Mutating a nanobody against a DksA/TraR zinc finger protein

The target is a zinc finger DksA/TraR C4-type domain-containing protein from Nocardioides.

Target sequence, possibly one domain of the protein: MRVSHQLDQQSPDHSTDHFADLLAEAEQTRRNQLAGLPPDTSLVSAAHRASVTRILNSILAAQARLNAGTYGLCDDCKHEIDNRSLRARPWTTLCDPCIRR

Starting nanobody, numbered sequentially along the chain: QVQLVESGGGLVQAGGSLRLSCAASGRTFSIYLMGWFRQAPGKEREFVAVVLVRTGSTDYAHSVKGRFTISRDNAKNTVYLQMNSLKPEDTAVYYCAVGEKRGGVLTWRYWGQGTQVTVSS

Computed backbone of the complex, before any changes:
Amino acid sequence: MRVSHQLDQQSPDHSTDHFADLLAEAEQTRRNQLAGLPPDTSLVSAAHRASVTRILNSILAAQARLNAGTYGLCDDCKHEIDNRSLRARPWTTLCDPCIRR
Amino acid sequence: QVQLVESGGGLVQAGGSLRLSCAASGRTFSIYLMGWFRQAPGKEREFVAVVLVRTGSTDYAHSVKGRFTISRDNAKNTVYLQMNSLKPEDTAVYYCAVGEKRGGVLTWRYWGQGTQVTVSS
């Protein structure tokens, strides 16, 4: 059972594993994608594998930030990343304004 | 629940130095980050420097790297901003901020009242 989309249901420091769960689900999806790809024998296959690997690395880095207690701030401007953006792409490291620069 | 008191602002000539201080009191066990932001007239509040409480790791806005240094007193919940080689563009109200973890994410929960820094040419 997963706790998702329930950000503030309980008392203050019962922080949910919501983002931990979202990141774990995203990690598993990318690992399944990599396991299903053919051996790295063509340019198209190599490019797809590199793309999935890049996203997986971003997910792992986000999990590290969550564990270190630094998750949720834009890497560039250090303002809070919008909660909607974090829920849609929990591995994001930049807020929308900084993405557009 | 956390109160922040800034000090050290003032008027200084270009090329000069100032040191800002920010003392945190109250429920300080929940502090994950301490940092400085600034706001110049007519502009949005912008990031200056941050220090992670647990590790001491720091980060800086590009515009201040090499000139400003954030540090933290290990014995106190006090953060400093040493500002060297000041430029007129550094003129702003400087705000101390504290980041707390809430619902798995950091938020800048507490802010100081701000201290004016004015750099004249």

None of these binders has been made or assayed, so every structure and every effect on binding is a prediction.

The first trial changes the binder by putting arginine in place of Lys101, a CDR3 residue that only grazes the target's Leu66 and Gly69. What follows for predicted binding is no net effect. Arginine grazes the same residues and the target's Asp13, so the swap probably matters little this far out on the interface. The starting design remains the reference, the best design so far, on which each trial is built and against which it is judged.

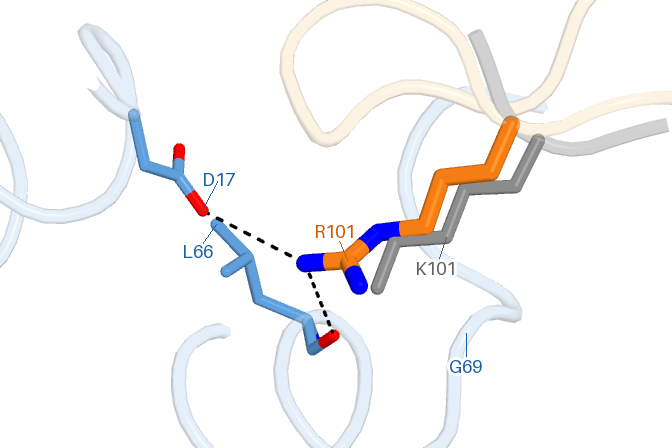
Arginine in place of Lys101 near the target's Asp17, Leu66 and Gly69, with the old side chain gray, the new one orange and target residues blue. These views use one predicted model apiece and draw its polar contacts as dashes; the description keeps to bonds found in a majority of the models.

Next comes phenylalanine in place of Tyr32, which sits in CDR1 and rests against the target's Gly69. Think of this as a neutral mutation for modelled binding. The ring still meets Gly69, suggesting that the hydroxyl is dispensable. Elsewhere, the binder's Gly103 and Gly104 gain backbone hydrogen bonds to the target's Thr16, while its Val105 loses the target's Gly72.

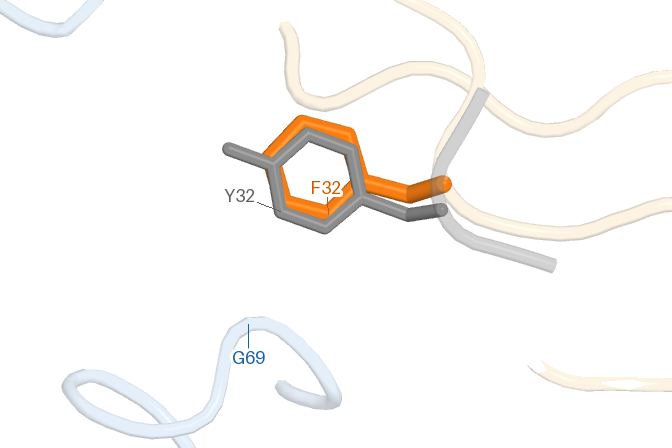
Phenylalanine in place of Tyr32, with the target's Gly69.

The binder is then altered by glutamine in place of Val105, a CDR3 residue lying against the target's Phe19, Tyr71 and Gly72. Its predicted grip loosens. Glutamine leaves that patch for the target's Asn83, and the whole pose shifts. Some new contacts form, but the binder's framework loses the hydrogen bond from Arg45 to the target's His79 and the packing of Phe47 on the target's Cys77. The abandoned patch may help hold the binder in position.

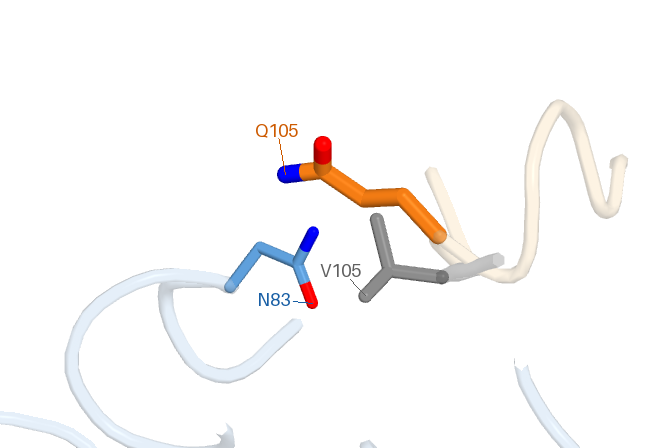
Glutamine in place of Val105, with the target's Asn83 and the old binder laid onto the new pose.

The following trial puts glutamine in place of Tyr32, whose ring lies on the target's Gly69. The computed consequence is strengthened binding. Glutamine hardly reaches Gly69, so the contacts do not explain the gain, although an aromatic ring appears unnecessary here. This design becomes the reference.

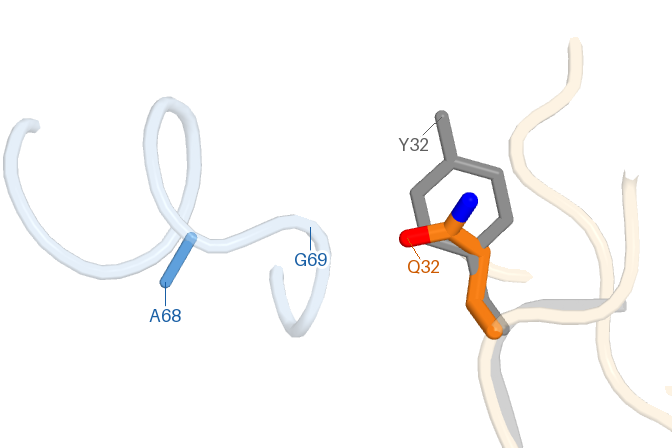
Glutamine in place of Tyr32, with the target's Ala68 and Gly69.

This reference is changed by arginine in place of Lys101, which now brushes the target's Thr16 and Leu66. No net effect on predicted binding follows. Arginine brushes the target's Gly69 instead, apparently trading one marginal contact for another.

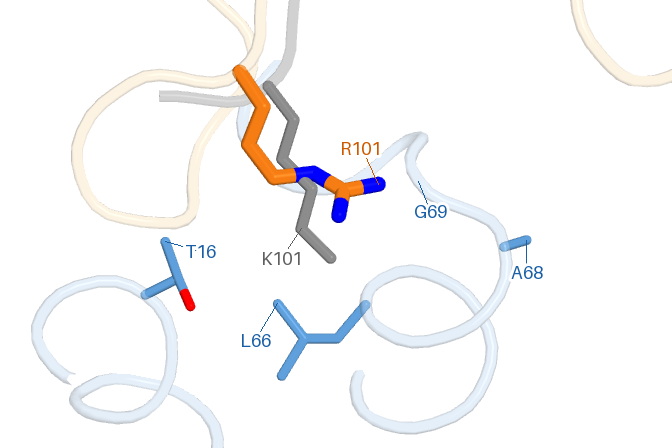
Arginine in place of Lys101, with the target's Thr16, Leu66, Ala68 and Gly69.

In CDR2, threonine goes in place of Asp59, which packs against the target's Lys78 and forms a salt bridge with it. Think of this as a downgrade to expected binding. Threonine still touches the lysine but has no negative charge to pair with it, the likely cause of the loss. The binder's Val105 also slips off the target's Gly72.

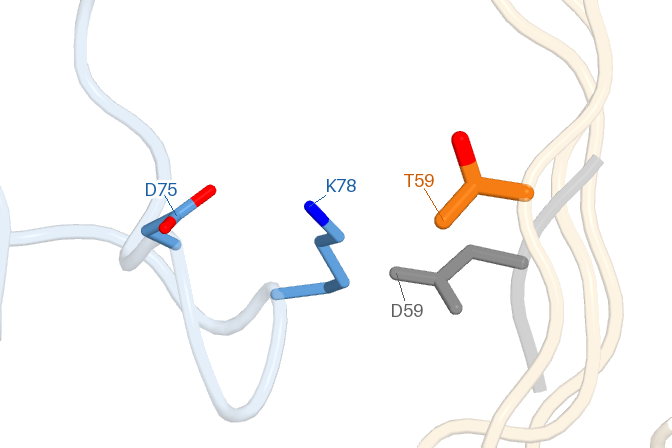
Threonine in place of Asp59, with the target's Asp75 and Lys78.

In CDR3, the binder is altered by serine in place of Gly103, which skims the target's Ser15, Thr16 and Phe19. Its modelled grip stays about as it was. Serine skims only Phe19, and the binder's Val105 loses the target's Gly72. There seems to be room for a small side chain, but little for it to do.

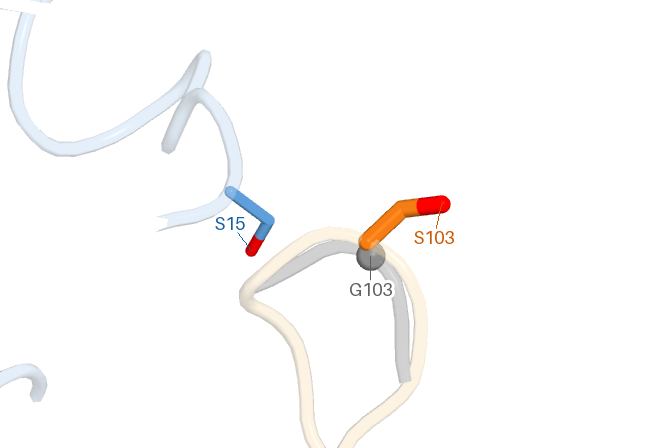
Serine in place of Gly103, with the target's Ser15.

Now proline goes in place of Asp59, the charged partner of the target's Lys78. The predicted consequence is weakened binding. Proline keeps the packing without the salt bridge. A new hydrogen bond from the binder's Arg54 to the backbone of the target's Asn67 apparently cannot compensate.

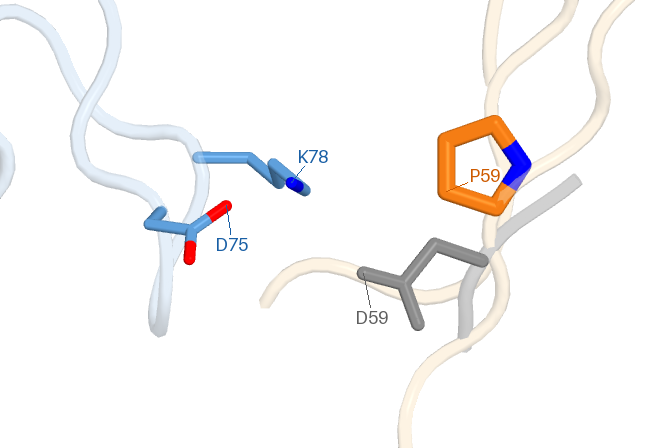
Proline in place of Asp59, with the target's Asp75 and Lys78.

The binder is next changed by serine in place of Asp59, at the same contact with the target's Lys78. What follows is an impairment of computed binding. Serine scarcely reaches the lysine. Threonine, proline and serine differ in shape but are all uncharged, which points to the missing salt bridge as the common cause.

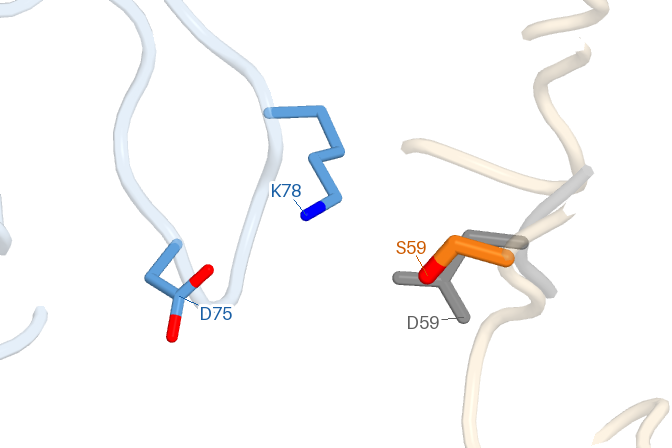
Serine in place of Asp59, with the target's Asp75 and Lys78.

Consider arginine in place of Val105, on the patch formed by the target's Phe19, Tyr71 and Gly72. Think of this as an upgrade to predicted binding. Arginine keeps that packing and adds hydrogen bonds to the target's Asn83 and to the backbone of its Gly72 and Ile81. Its long hydrocarbon stem can cover the aromatic patch while its guanidinium tip donates hydrogen bonds, a combination that glutamine did not achieve and that probably explains the gain. This design becomes the reference.

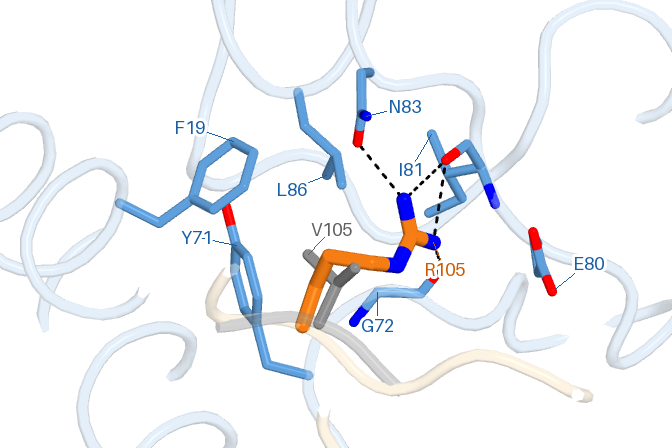
Arginine in place of Val105, with the target's Phe19, Tyr71, Gly72, Glu80, Ile81, Asn83 and Leu86.

One position along, the binder is altered by asparagine in place of Leu106, which packs on the target's Thr70 and Leu73 and makes a backbone-to-backbone hydrogen bond with its Tyr71. The expected grip is essentially unchanged. Asparagine keeps these contacts, adds packing on the target's Gly69, and hydrogen-bonds to the backbone from Gly69 to Tyr71. The binder's Arg105 also reaches the target's Leu86. The cost of taking a polar amide out of water may cancel these gains.

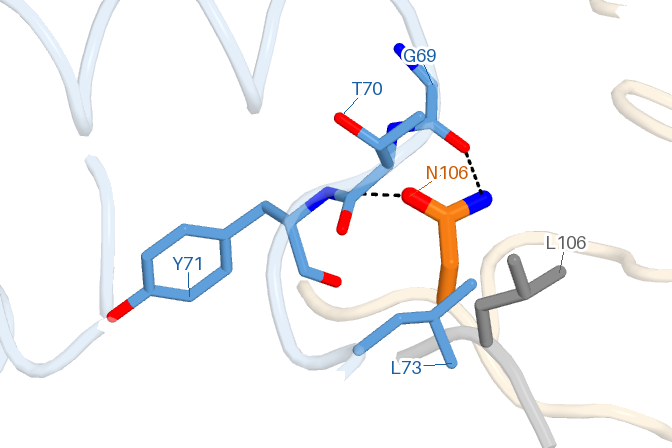
Asparagine in place of Leu106, with the target's Gly69, Thr70, Tyr71 and Leu73.

Then valine goes in place of Leu106, against the same Thr70, Tyr71 and Leu73 of the target. The modelled consequence is stronger binding. Valine keeps the packing and the backbone bond and adds the target's Gly69. The binder's Leu33 now meets the target's Leu73, and Arg105 meets its Leu86. Asparagine also brought the Gly69 and Leu86 contacts, so valine's advantage may lie in being compact as well as nonpolar. This design becomes the reference.

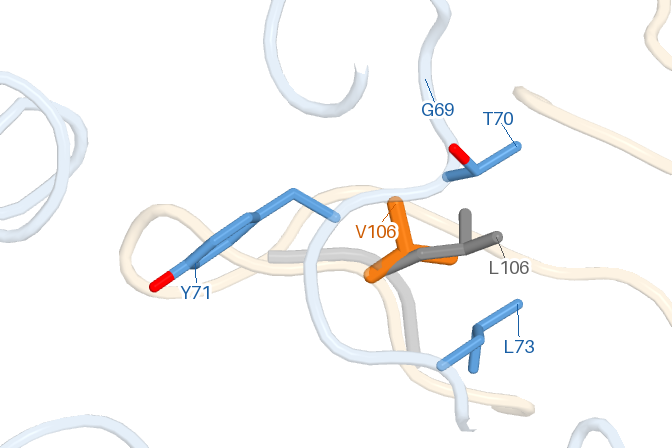
Valine in place of Leu106, with the target's Gly69, Thr70, Tyr71 and Leu73.

The updated binder is changed by arginine in place of Lys101, still in faint contact with the target's Thr16 and Leu66. Predicted binding shows no net change. Arginine just reaches Thr16, and the binder's Arg105 loses the target's Leu86. In each background tried, the two basic residues seem interchangeable here.

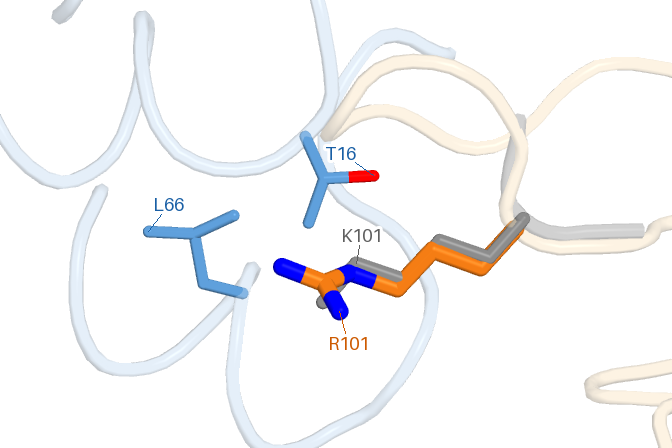
Arginine in place of Lys101, with the target's Thr16 and Leu66.

Take glutamate in place of Asp59, the residue salt-bridged to the target's Lys78. Think of this as neutral for computed binding. Glutamate preserves both packing and salt bridge, supporting the idea that charge is what counts. It also comes close to the like charge of the target's Asp75, with no evident net penalty. The reference keeps aspartate.

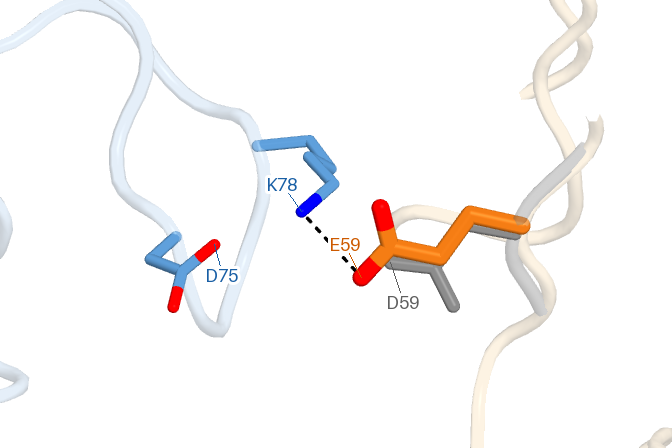
Glutamate in place of Asp59, with the target's Asp75 and Lys78.

The binder is now altered by asparagine in place of Arg105, which packs on the target's Phe19, Tyr71, Gly72 and Leu86 and hydrogen-bonds to its Gly72, Ile81 and Asn83. The predicted grip loosens. Asparagine still touches Phe19, Tyr71 and Leu86, but loses Gly72 and all those hydrogen bonds, probably because it is too short.

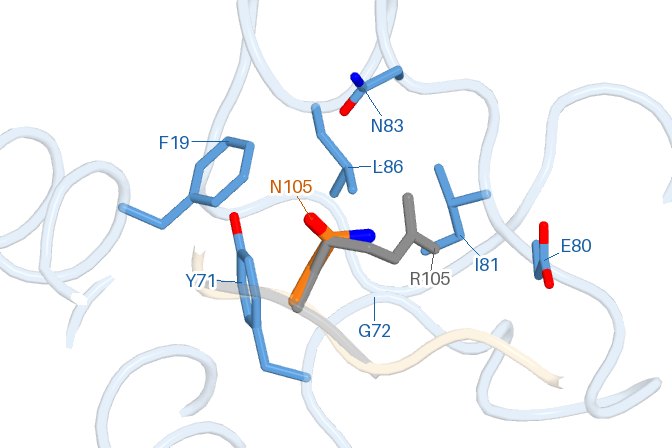
Asparagine in place of Arg105, with the target's Phe19, Tyr71, Gly72, Glu80, Ile81, Asn83 and Leu86.

Beside it in CDR3, histidine goes in place of Gly104, which lightly touches the target's Ser15, Thr16, Phe19, Leu66 and Tyr71. The expected consequence is weaker binding. Histidine packs on the target from Asp17 to Ala20 and on Leu66, and its backbone hydrogen-bonds to Asp17. The binder's Arg102 also engages the target's His14, while Val106 loses the target's Leu73. More contact need not mean a better fit: the loop may depend on glycine's small size or flexibility to seat its neighbors.

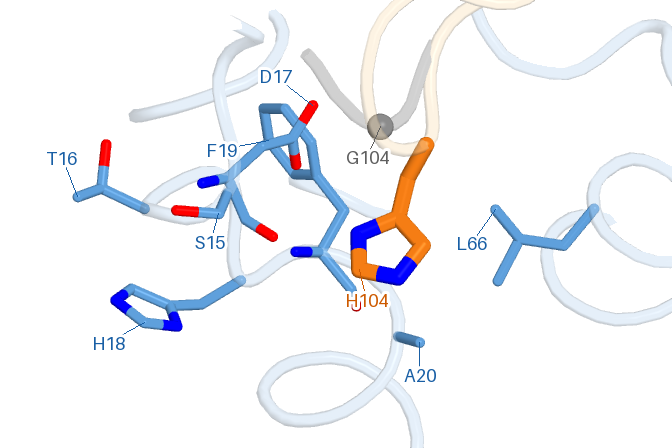
Histidine in place of Gly104, with the target's Ser15, Thr16, Asp17, His18, Phe19, Ala20 and Leu66.

The binder is changed by tyrosine in place of Arg105, which spans the target's aromatic patch and bonds to its Gly72, Ile81 and Asn83. Modelled binding is impaired. Like asparagine, tyrosine packs on the target's Phe19, Tyr71 and Leu86 without those hydrogen bonds, so bulk seems no substitute for the guanidinium tip. A new salt bridge between the binder's Lys101 and the target's Asp17 does not make up the difference.

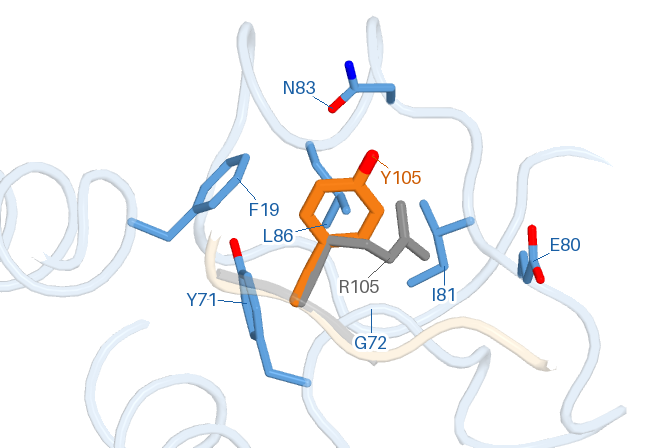
Tyrosine in place of Arg105, with the target's Phe19, Tyr71, Gly72, Glu80, Ile81, Asn83 and Leu86.

In CDR1, tyrosine goes in place of Leu33, which rests on the target's Leu73. Think of this as a downgrade to predicted binding. Tyrosine keeps Leu73 and adds the target's Thr70, but the binder's Val106 loses the target's Gly69. The larger ring may crowd a surface that valine already fits.

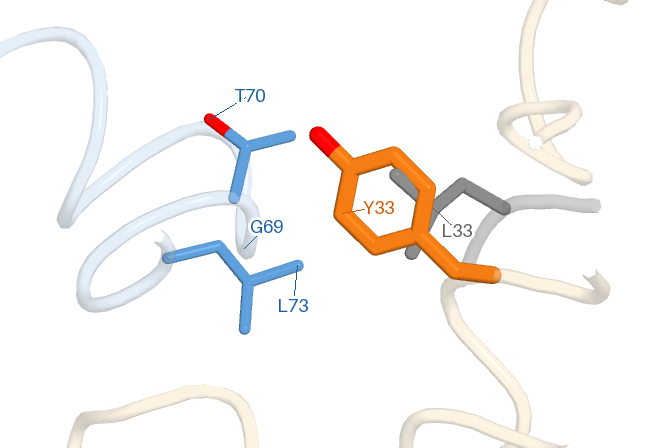
Tyrosine in place of Leu33, with the target's Gly69, Thr70 and Leu73.

The best design overall carries glutamine in place of Tyr32, arginine in place of Val105 and valine in place of Leu106. It is predicted to bind far better than the starting nanobody, with a confidently modelled interface.

Final sequence: QVQLVESGGGLVQAGGSLRLSCAASGRTFSIQLMGWFRQAPGKEREFVAVVLVRTGSTDYAHSVKGRFTISRDNAKNTVYLQMNSLKPEDTAVYYCAVGEKRGGRVTWRYWGQGTQVTVSS

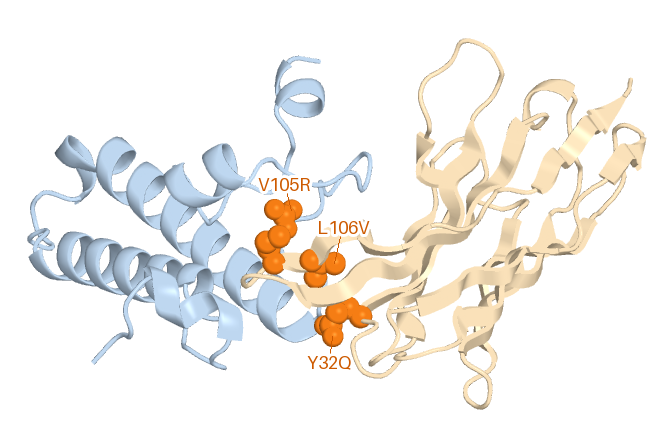
The final complex, with the target pale blue, the binder pale orange and the side chains that differ from the start as orange spheres.

For this target, the predictions favor a binder that covers the loop from Gly69 to Ile81, along with nearby Phe19, Asn83 and Leu86. Binder position 105 does best with arginine, which combines packing with hydrogen bonds. Position 106 favors compact, nonpolar valine, with its backbone bonded to the target's Tyr71, and position 59 needs an acidic side chain for the target's Lys78. Glutamine is preferred to the aromatics tried at binder position 32, for reasons the contacts leave unclear.

The binder's Phe37, Arg45, Phe47, Thr107 and Trp108 hold the target's stretch from Cys77 to Glu80, while its Leu52 and Arg54 meet the target's Thr70 and Asn67. These were never varied, so their preferences are unknown. Binder positions 101 and 103 accept the conservative swaps tried without benefit. The predictions argue against removing the charge at 59, giving up arginine's hydrogen bonds at 105, or putting a bulky ring in place of Gly104 or Leu33.